The target is a DUF1492 domain-containing protein from Lactobacillales.

Target sequence: MTPKEYLKQTDAMKKHINSLEVDLEEMRALSCSVSAVRYGEERINSGTKNTEAPFIRSLERIAEMESKIEQAKQGLLNLKLTISELIDTLDDVDERAVLRARYVNGKSWSVIAKQMCYSQSTVHRIHANALKHFPTLN

Starting minibinder sequence: SDADDAAEAAYVAELAEIRARYGEDENSNIRFNIRVFKRALDTYRFLKANYDAMPPGSEGAQRLKPILAQFLEGVKSKLEDFEASVRSQ

Here is the predicted structure of the unmutated complex.
Amino acid sequence: MTPKEYLKQTDAMKKHINSLEVDLEEMRALSCSVSAVRYGEERINSGTKNTEAPFIRSLERIAEMESKIEQAKQGLLNLKLTISELIDTLDDVDERAVLRARYVNGKSWSVIAKQMCYSQSTVHRIHANALKHFPTLN
Amino acid sequence: SDADDAAEAAYVAELAEIRARYGEDENSNIRFNIRVFKRALDTYRFLKANYDAMPPGSEGAQRLKPILAQFLEGVKSKLEDFEASVRSQ
């Protein structure tokens, strides 16, 4: 795995979390639509309490999905901590600052250039050099 | 409870202010944390509305009550994550 591919895993994990959030929105919508209307058939017995149990369970599944999203967020945090430690192995102050600003702190290239008082082309050159020096993980 | 209802109203107002001021921010962590905060608040409000519609002491209310408390704490935590991302800007 290249250094750039590794550092971009934060973007991949954010996309994964976003997909789980979309799934959760769909689960809420389906929970609202769960009713006797979907089964518009006459009931064979007077088991109206049965519809309450599946609805309550659907609410609990929504809560479980939120826990799953929280686990994925914890994974993202752990990845950022590891990346921060690897960045700290670089000798060059500017290389550390560019990588941290971009991949840990989520700043755009234009913001990084402005805050460091460099042109964007200078920031991209520092970034390319930082990738060359970034530690290789298996 | 009245305290929980007040907290929810405060979070709704806070989200509106945050989206107006930071919704198009160039910082990807800020945008991500706003989305996560909004979603957690939406889920809490959905569960709370269903809880409030249940008879007090019902099986559903008993099962949802601890879940709601956990979710409200989760909403607070996600607002704190947003605030941290602004401070690191």
């Amino acid at each position: 795995m290249t250094p750039k591919e590794y550092l971009k895993q934060t973007d991949a994990m954010k996309k994964h979390i976003n997909s789980l959030e979309v799934d959760l929105e769909e689960m809420r919508a389906l929970s609202c639509s769960v009713s006797a209307v979907r089964y518009g058939e006459e009931r064979i017995n007077s088991g109206t309490k049965n519809t309450e149990a599946p609805f309550i369970r659907s609410l609990e599944r929504i809560a479980e999905m939120e826990s799953k999203i929280e686990q994925a967020k914890q994974g993202l945090l752990n990845l950022k901590l590891t990346i921060s430690e690897l960045i700290d192995t670089l000798d060059d102050v500017d290389e550390r600052a560019v990588l941290r600003a971009r991949y840990v702190n989520g700043k755009s290239w234009s913001v990084i250039a402005k805050q460091m008082c460099y042109s964007q082309s200078t920031v991209h050159r520092i970034h390319a050099n930082a990738l060359k020096h970034f530690p290789t993980l298996n | 409870s009245d305290a929980d209802d007040a907290a929810e109203a405060a979070y709704v107002a806070e989200l509106a202010e945050i989206r107006a001021r930071y919704g198009e921010d160039e910082n990807s962590n800020i945008r991500f944390n706003i989305r996560v905060f909004k979603r957690a608040l939406d889920t809490y409000r959905f569960l709370k509305a269903n809880y409030d519609a249940m008879p007090p002491g019902s099986e559903g209310a008993q099962r949802l009550k601890p879940i709601l408390a956990q979710f409200l704490e989760g909403v607070k935590s996600k607002l704190e994550d947003f605030e941290a991302s602004v401070r690191s800007q």

All structures described here, and all gains, losses and neutral effects, are computed rather than measured.

The first candidate, N29E, is predicted to bind more weakly than the starting binder, which remains the parent. In binder helix 2, Asn29 hydrogen-bonds to target Lys14 and Lys80 and to the backbone of Val104 and Asn105. Glutamate keeps none of these bonds and only grazes target Leu77, suggesting that the site suits an amide, which can both donate and accept hydrogen bonds.

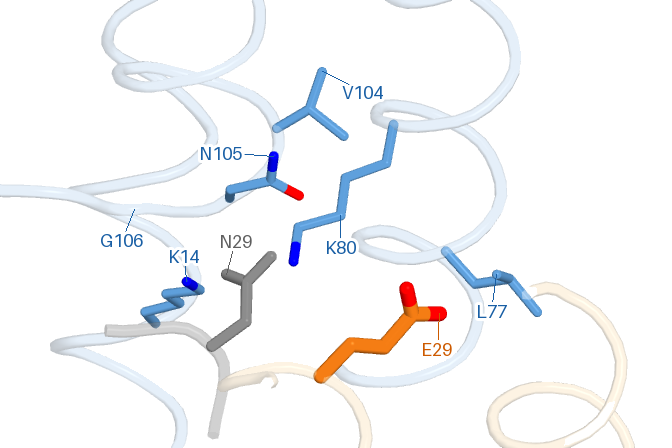
N29E, with the old side chain gray, the new one orange, and target residues including Lys14, Lys80, Val104 and Asn105 blue. In every panel, a dashed line is a polar contact in that particular model; only those that persist from model to model count as bonds in the text.

K78Q is predicted to be beneficial and becomes the parent. Lys78, in binder helix 3, forms salt bridges with target Glu66 and Glu70 but lies near the like-charged target Lys73. Glutamine hydrogen-bonds to both Glu70 and Lys73, so a neutral polar group probably fits this mixed-charge patch better.

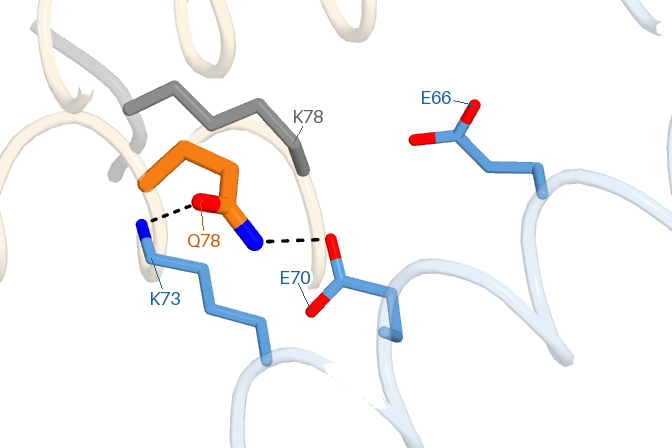
K78Q beside target Glu66, Glu70 and Lys73.

D42V/L47A/R63W ranks far lower than the new parent. The changes remove an aspartate at the edge of target Arg28, a leucine resting on target Leu59 and an arginine paired with target Glu60. The candidate cannot be placed reliably on the target, and no single change can be blamed.

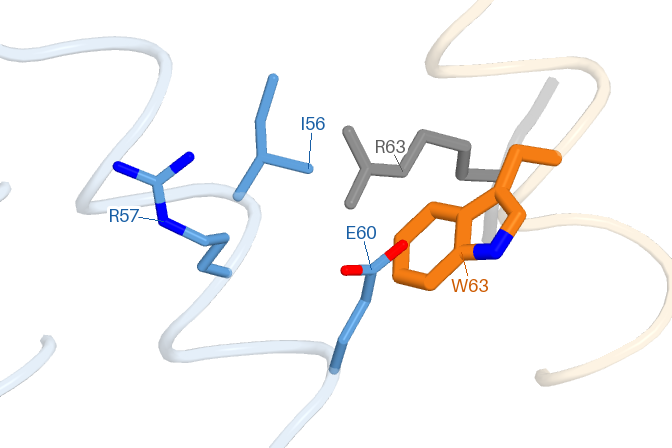
R63W, overlaid on the parent's pose, near target Ile56, Arg57 and Glu60.

D42Q is predicted to be neutral and is not kept. Either side chain at this helix 2 position only skims target Arg28, which may explain why removing the charge matters little.

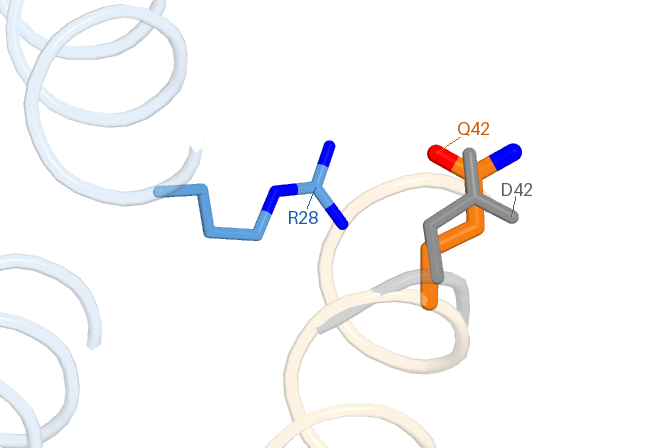
D42Q next to target Arg28.

N27S likewise ranks level with the parent. The binder's loop residue Asn27 has only marginal contact with target Asn105 and Lys107, so serine, which makes no lasting contact, gives up little.

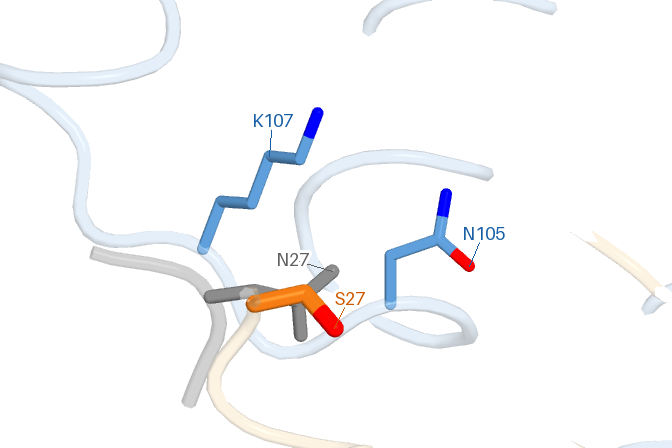
N27S near target Asn105 and Lys107.

R35F is expected to reduce affinity. Arg35, in binder helix 2, hydrogen-bonds to target Asn18 and forms a salt bridge with Glu21. Phenylalanine lies against Glu21 but can supply neither polar interaction, the likely source of the loss.

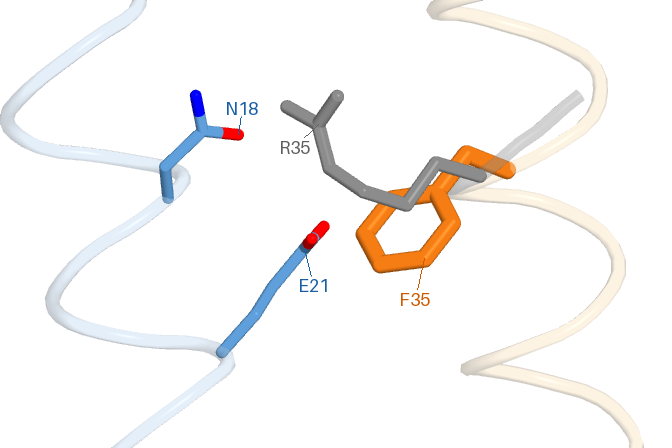
R35F with target Asn18 and Glu21.

N50Y/R63L is predicted to be strongly deleterious. Binder Tyr50 retains the asparagine's contacts with target Phe55 and Leu59 and adds Ala36, while binder Leu63 stays on target Ile56 but forfeits the salt bridge to Glu60. The lost charge pair or the added bulk could contribute, but this candidate does not separate them.

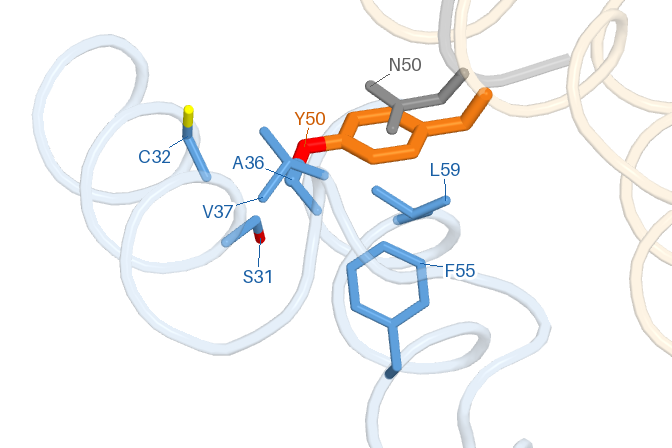
N50Y among target residues including Ala36, Phe55 and Leu59.

For F32V/R63K/L64Y, much weaker binding is predicted. In the parent, Phe32 lies against target Lys14, Ile17 and Leu76, Arg63 pairs with target Glu60, and Leu64 meets target Leu59. Shrinking one nonpolar side chain while enlarging another may spoil the fit, although no dependable bound arrangement emerges to show how.

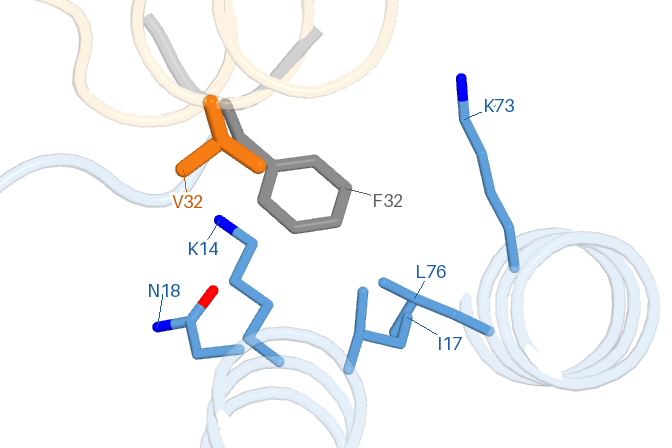
F32V, overlaid on the parent's pose, near target Lys14, Ile17 and Leu76.

R35P ranks far lower. Proline loses the arginine's bonds to target Asn18 and Glu21 and makes no stable contact of its own. It also tends to disrupt helices, which may be why it fares worse than phenylalanine here.

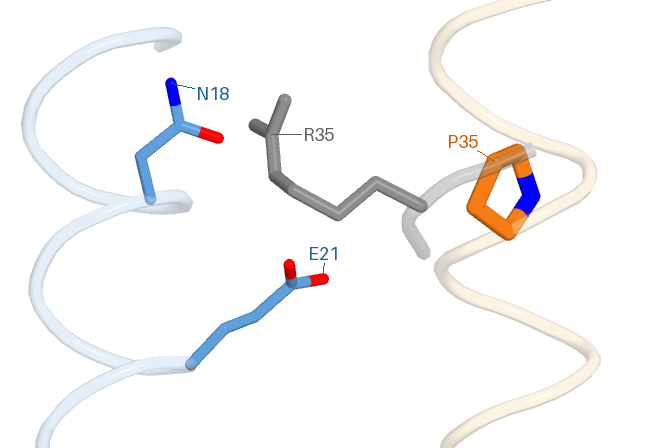
R35P beside target Asn18 and Glu21.

E26H is expected to leave affinity about unchanged. The binder's loop residue Glu26 contacts target Val111 and pairs with Lys114, whereas histidine only brushes target Lys107 and Gln115. These loop contacts appear dispensable, or are offset by a new hydrogen bond from binder Ser28 to the backbone of target Asn105.

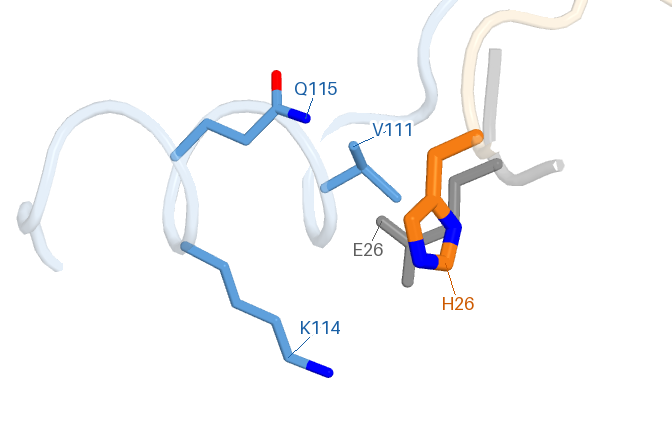
E26H near target Val111, Lys114 and Gln115.

N27M/D42K/M54I is predicted to bind much more weakly. In the binder's loops, Met27 finds no persistent partner and Ile54 settles against target Ile56. Binder Lys42 brings a positive charge close to target Arg28. Repulsion is a plausible cause, though it is not isolated from the other changes.

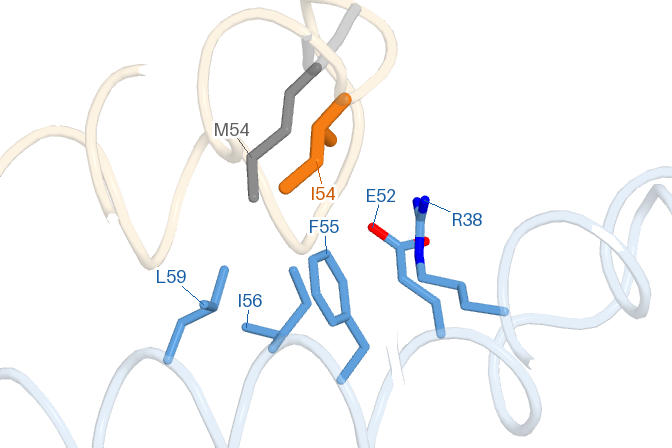
M54I with target residues including Phe55, Ile56 and Leu59.

N29R/F46E is expected to reduce affinity sharply. It replaces both the hydrogen-bonding amide of binder Asn29 and the ring of binder Phe46, which nestles among target Arg28, Ser31, Cys32, Leu59 and Ile62. A carboxylate probably suits that partly nonpolar site poorly, but the modelled placement is unreliable and either change could be responsible.

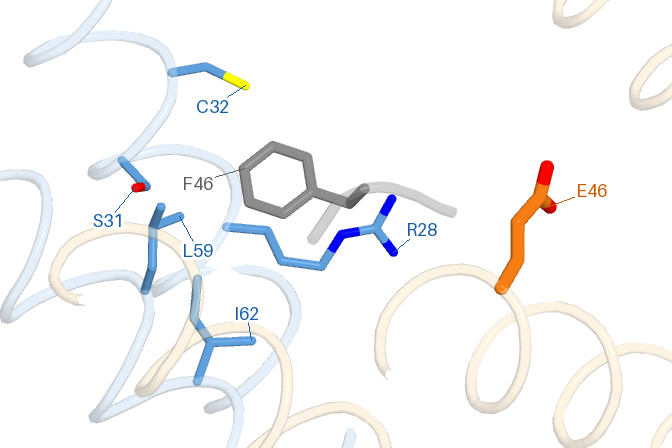
F46E, overlaid on the parent's pose, among target Arg28, Ser31, Cys32, Leu59 and Ile62.

I67H/F71R is predicted to bind more tightly and joins K78Q in the parent. In binder helix 3, His67 keeps the isoleucine's contact with target Ala63 and also reaches Glu60. Binder Arg71 touches target Glu66, as phenylalanine does, and adds contact with Ala63, a hydrogen bond to Ser67 and a salt bridge with Glu70. Together, the polar side chains seem a better match for this acidic stretch.

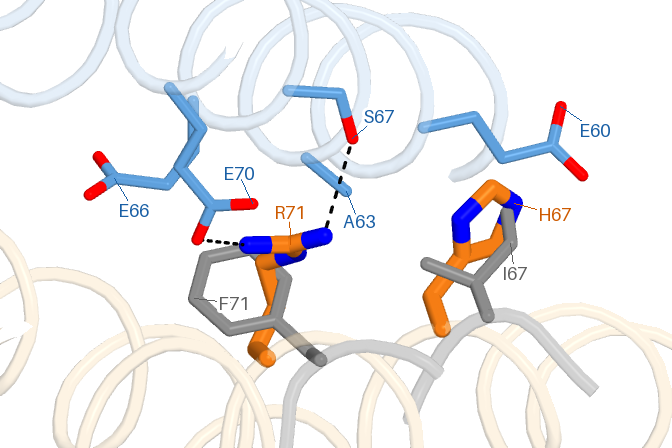
I67H and F71R facing target Glu60, Ala63, Glu66, Ser67 and Glu70.

Against this parent, R39P is predicted to be deleterious. Binder Arg39 bridges target Glu21 and Glu66 and lies along Leu24 and Ile69, while proline merely touches Glu21. The salt bridge from binder Arg35 to Glu21 also disappears, so the penalty may reflect both lost contacts and a disturbed helix 2.

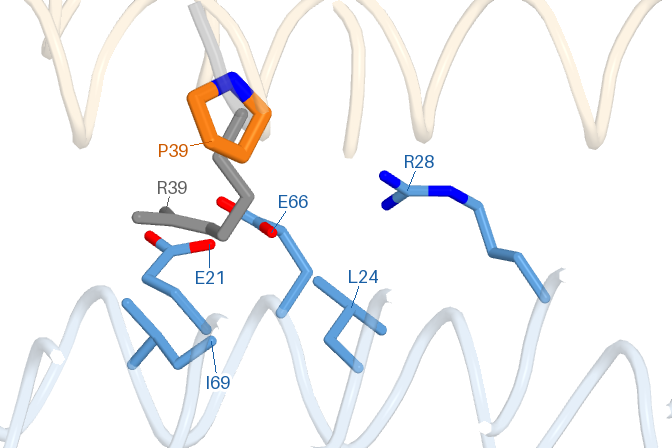
R39P near target Glu21, Leu24, Glu66 and Ile69.

V36I is predicted to be neutral and is set aside. Both valine and isoleucine rest against target Lys73 from binder helix 2, and the extra carbon finds no new partner.

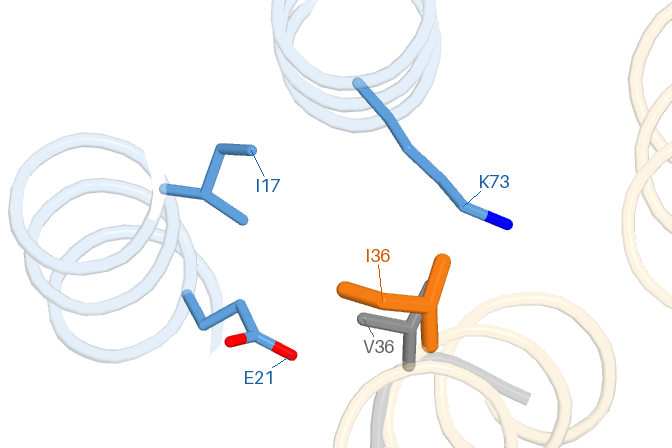
V36I with target Ile17, Glu21 and Lys73.

Q89W also leaves the ranking essentially unchanged. Neither glutamine nor tryptophan at the binder's C terminus engages the target consistently.

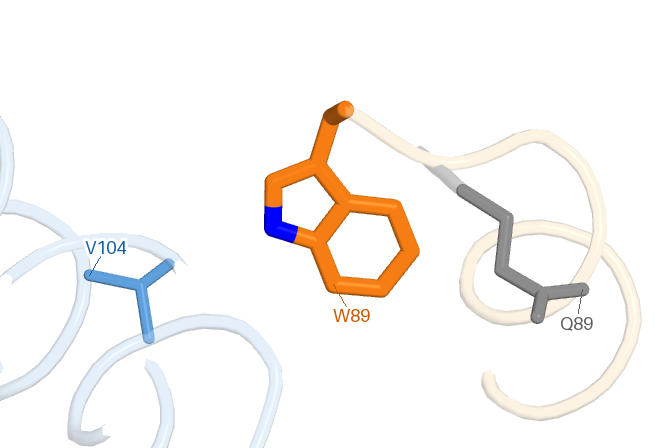
Q89W and target Val104, with the parent overlaid on the candidate's pose.

N27Y/F32A ranks lower. Neither new side chain holds a contact, and the packing of binder Phe32 against target Lys14, Ile17 and Leu76 is gone. Nearby binder residues also lose contacts with target Lys73 and Lys80. Since position 27 tolerates serine, the missing ring is the likelier cause, though tyrosine is not tested alone.

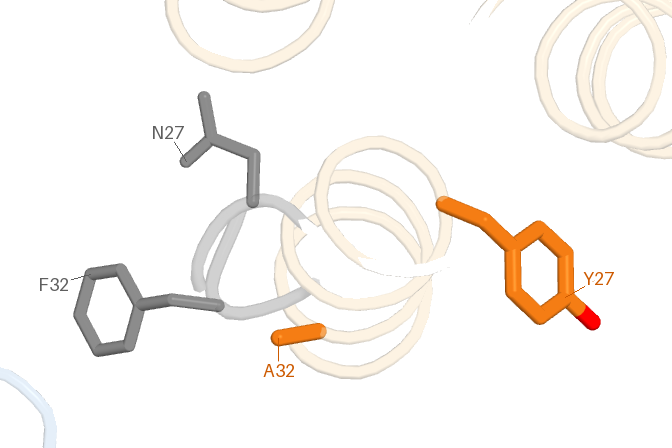
N27Y and F32A, with the parent overlaid on the candidate's pose and no target residue near enough to draw.

M54Y is predicted to be neutral and is not kept. The binder's loop methionine touches target Ile56, whereas tyrosine lies against target Arg43 and Glu52, apparently an even exchange.

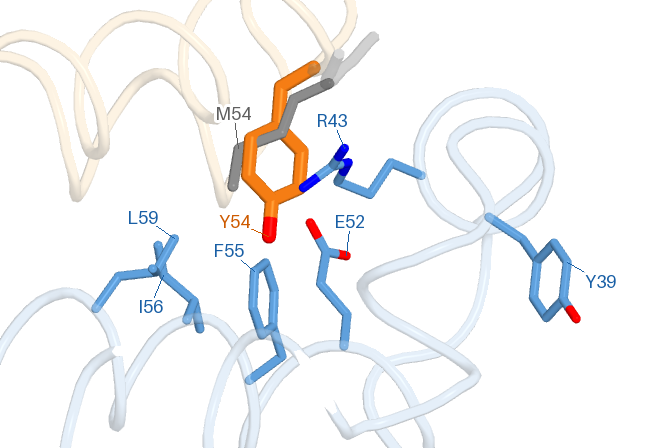
M54Y near target Arg43, Glu52 and Ile56.

V36I/R39F/S85L is expected to enhance affinity and is adopted. The binder shifts on the target. Its Phe39 gives up the arginine's salt bridges and lies against target Leu24, Glu66, Ile69, Glu70 and Lys73. Binder Ile36 now reaches target Leu77, and Leu85 in binder helix 3 meets target Leu81, where serine has no stable contact. Binder Asn29 trades its hydrogen bond to target Lys80 for one to Ser84, and binder Phe32 leaves target Lys14 and Ile17. Broader nonpolar packing may explain the gain. V36I is neutral alone, so the benefit presumably needs at least one of the other changes.

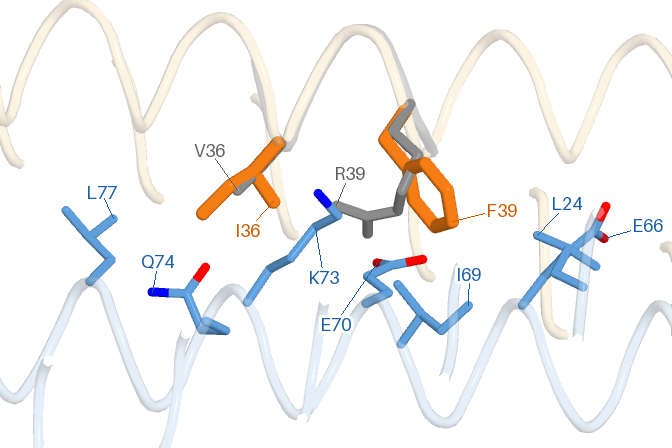
R39F and V36I near target Leu24, Ile69, Lys73 and Leu77, with the parent overlaid on the candidate's pose.

The best design overall carries V36I/R39F/I67H/F71R/K78Q/S85L. It ranks far higher than the starting binder, and its interface is predicted with confidence.

Final minibinder sequence: SDADDAAEAAYVAELAEIRARYGEDENSNIRFNIRIFKFALDTYRFLKANYDAMPPGSEGAQRLKPHLAQRLEGVKSQLEDFEALVRSQ

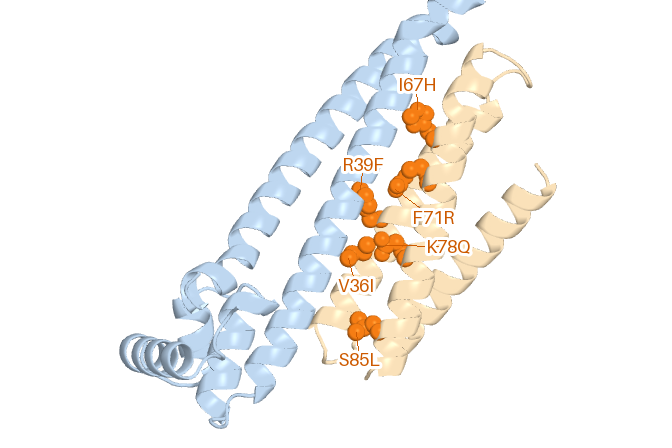
The final complex, with the target pale blue, the binder pale orange and the side chains that differ from the start as orange spheres.

The predictions favor a binder whose helices 2 and 3 follow the target's helical surface from Ile56 to Ser84. Nonpolar binder side chains supply much of the packing: Phe32, Ile36, Phe39 and Leu85 cover target Leu24, Ile69, Leu76, Leu77 and Leu81, while binder Phe46 and Leu64 meet target Leu59. Opposite target Glu60, Glu66 and Glu70, the favored binder set is polar, with arginines at 63 and 71, histidine at 67 and a neutral glutamine at 78. Position 29 does best with its hydrogen-bonding asparagine.

The predictions disfavor proline in helix 2 and, in the earlier pose, glutamate at 29 or phenylalanine in place of binder Arg35. Combined changes also caution, less conclusively, against shrinking binder Phe32, charging position 46, replacing binder Arg63 or placing lysine beside target Arg28. The single changes tried in the binder's loops and at its C terminus offer no predicted gain.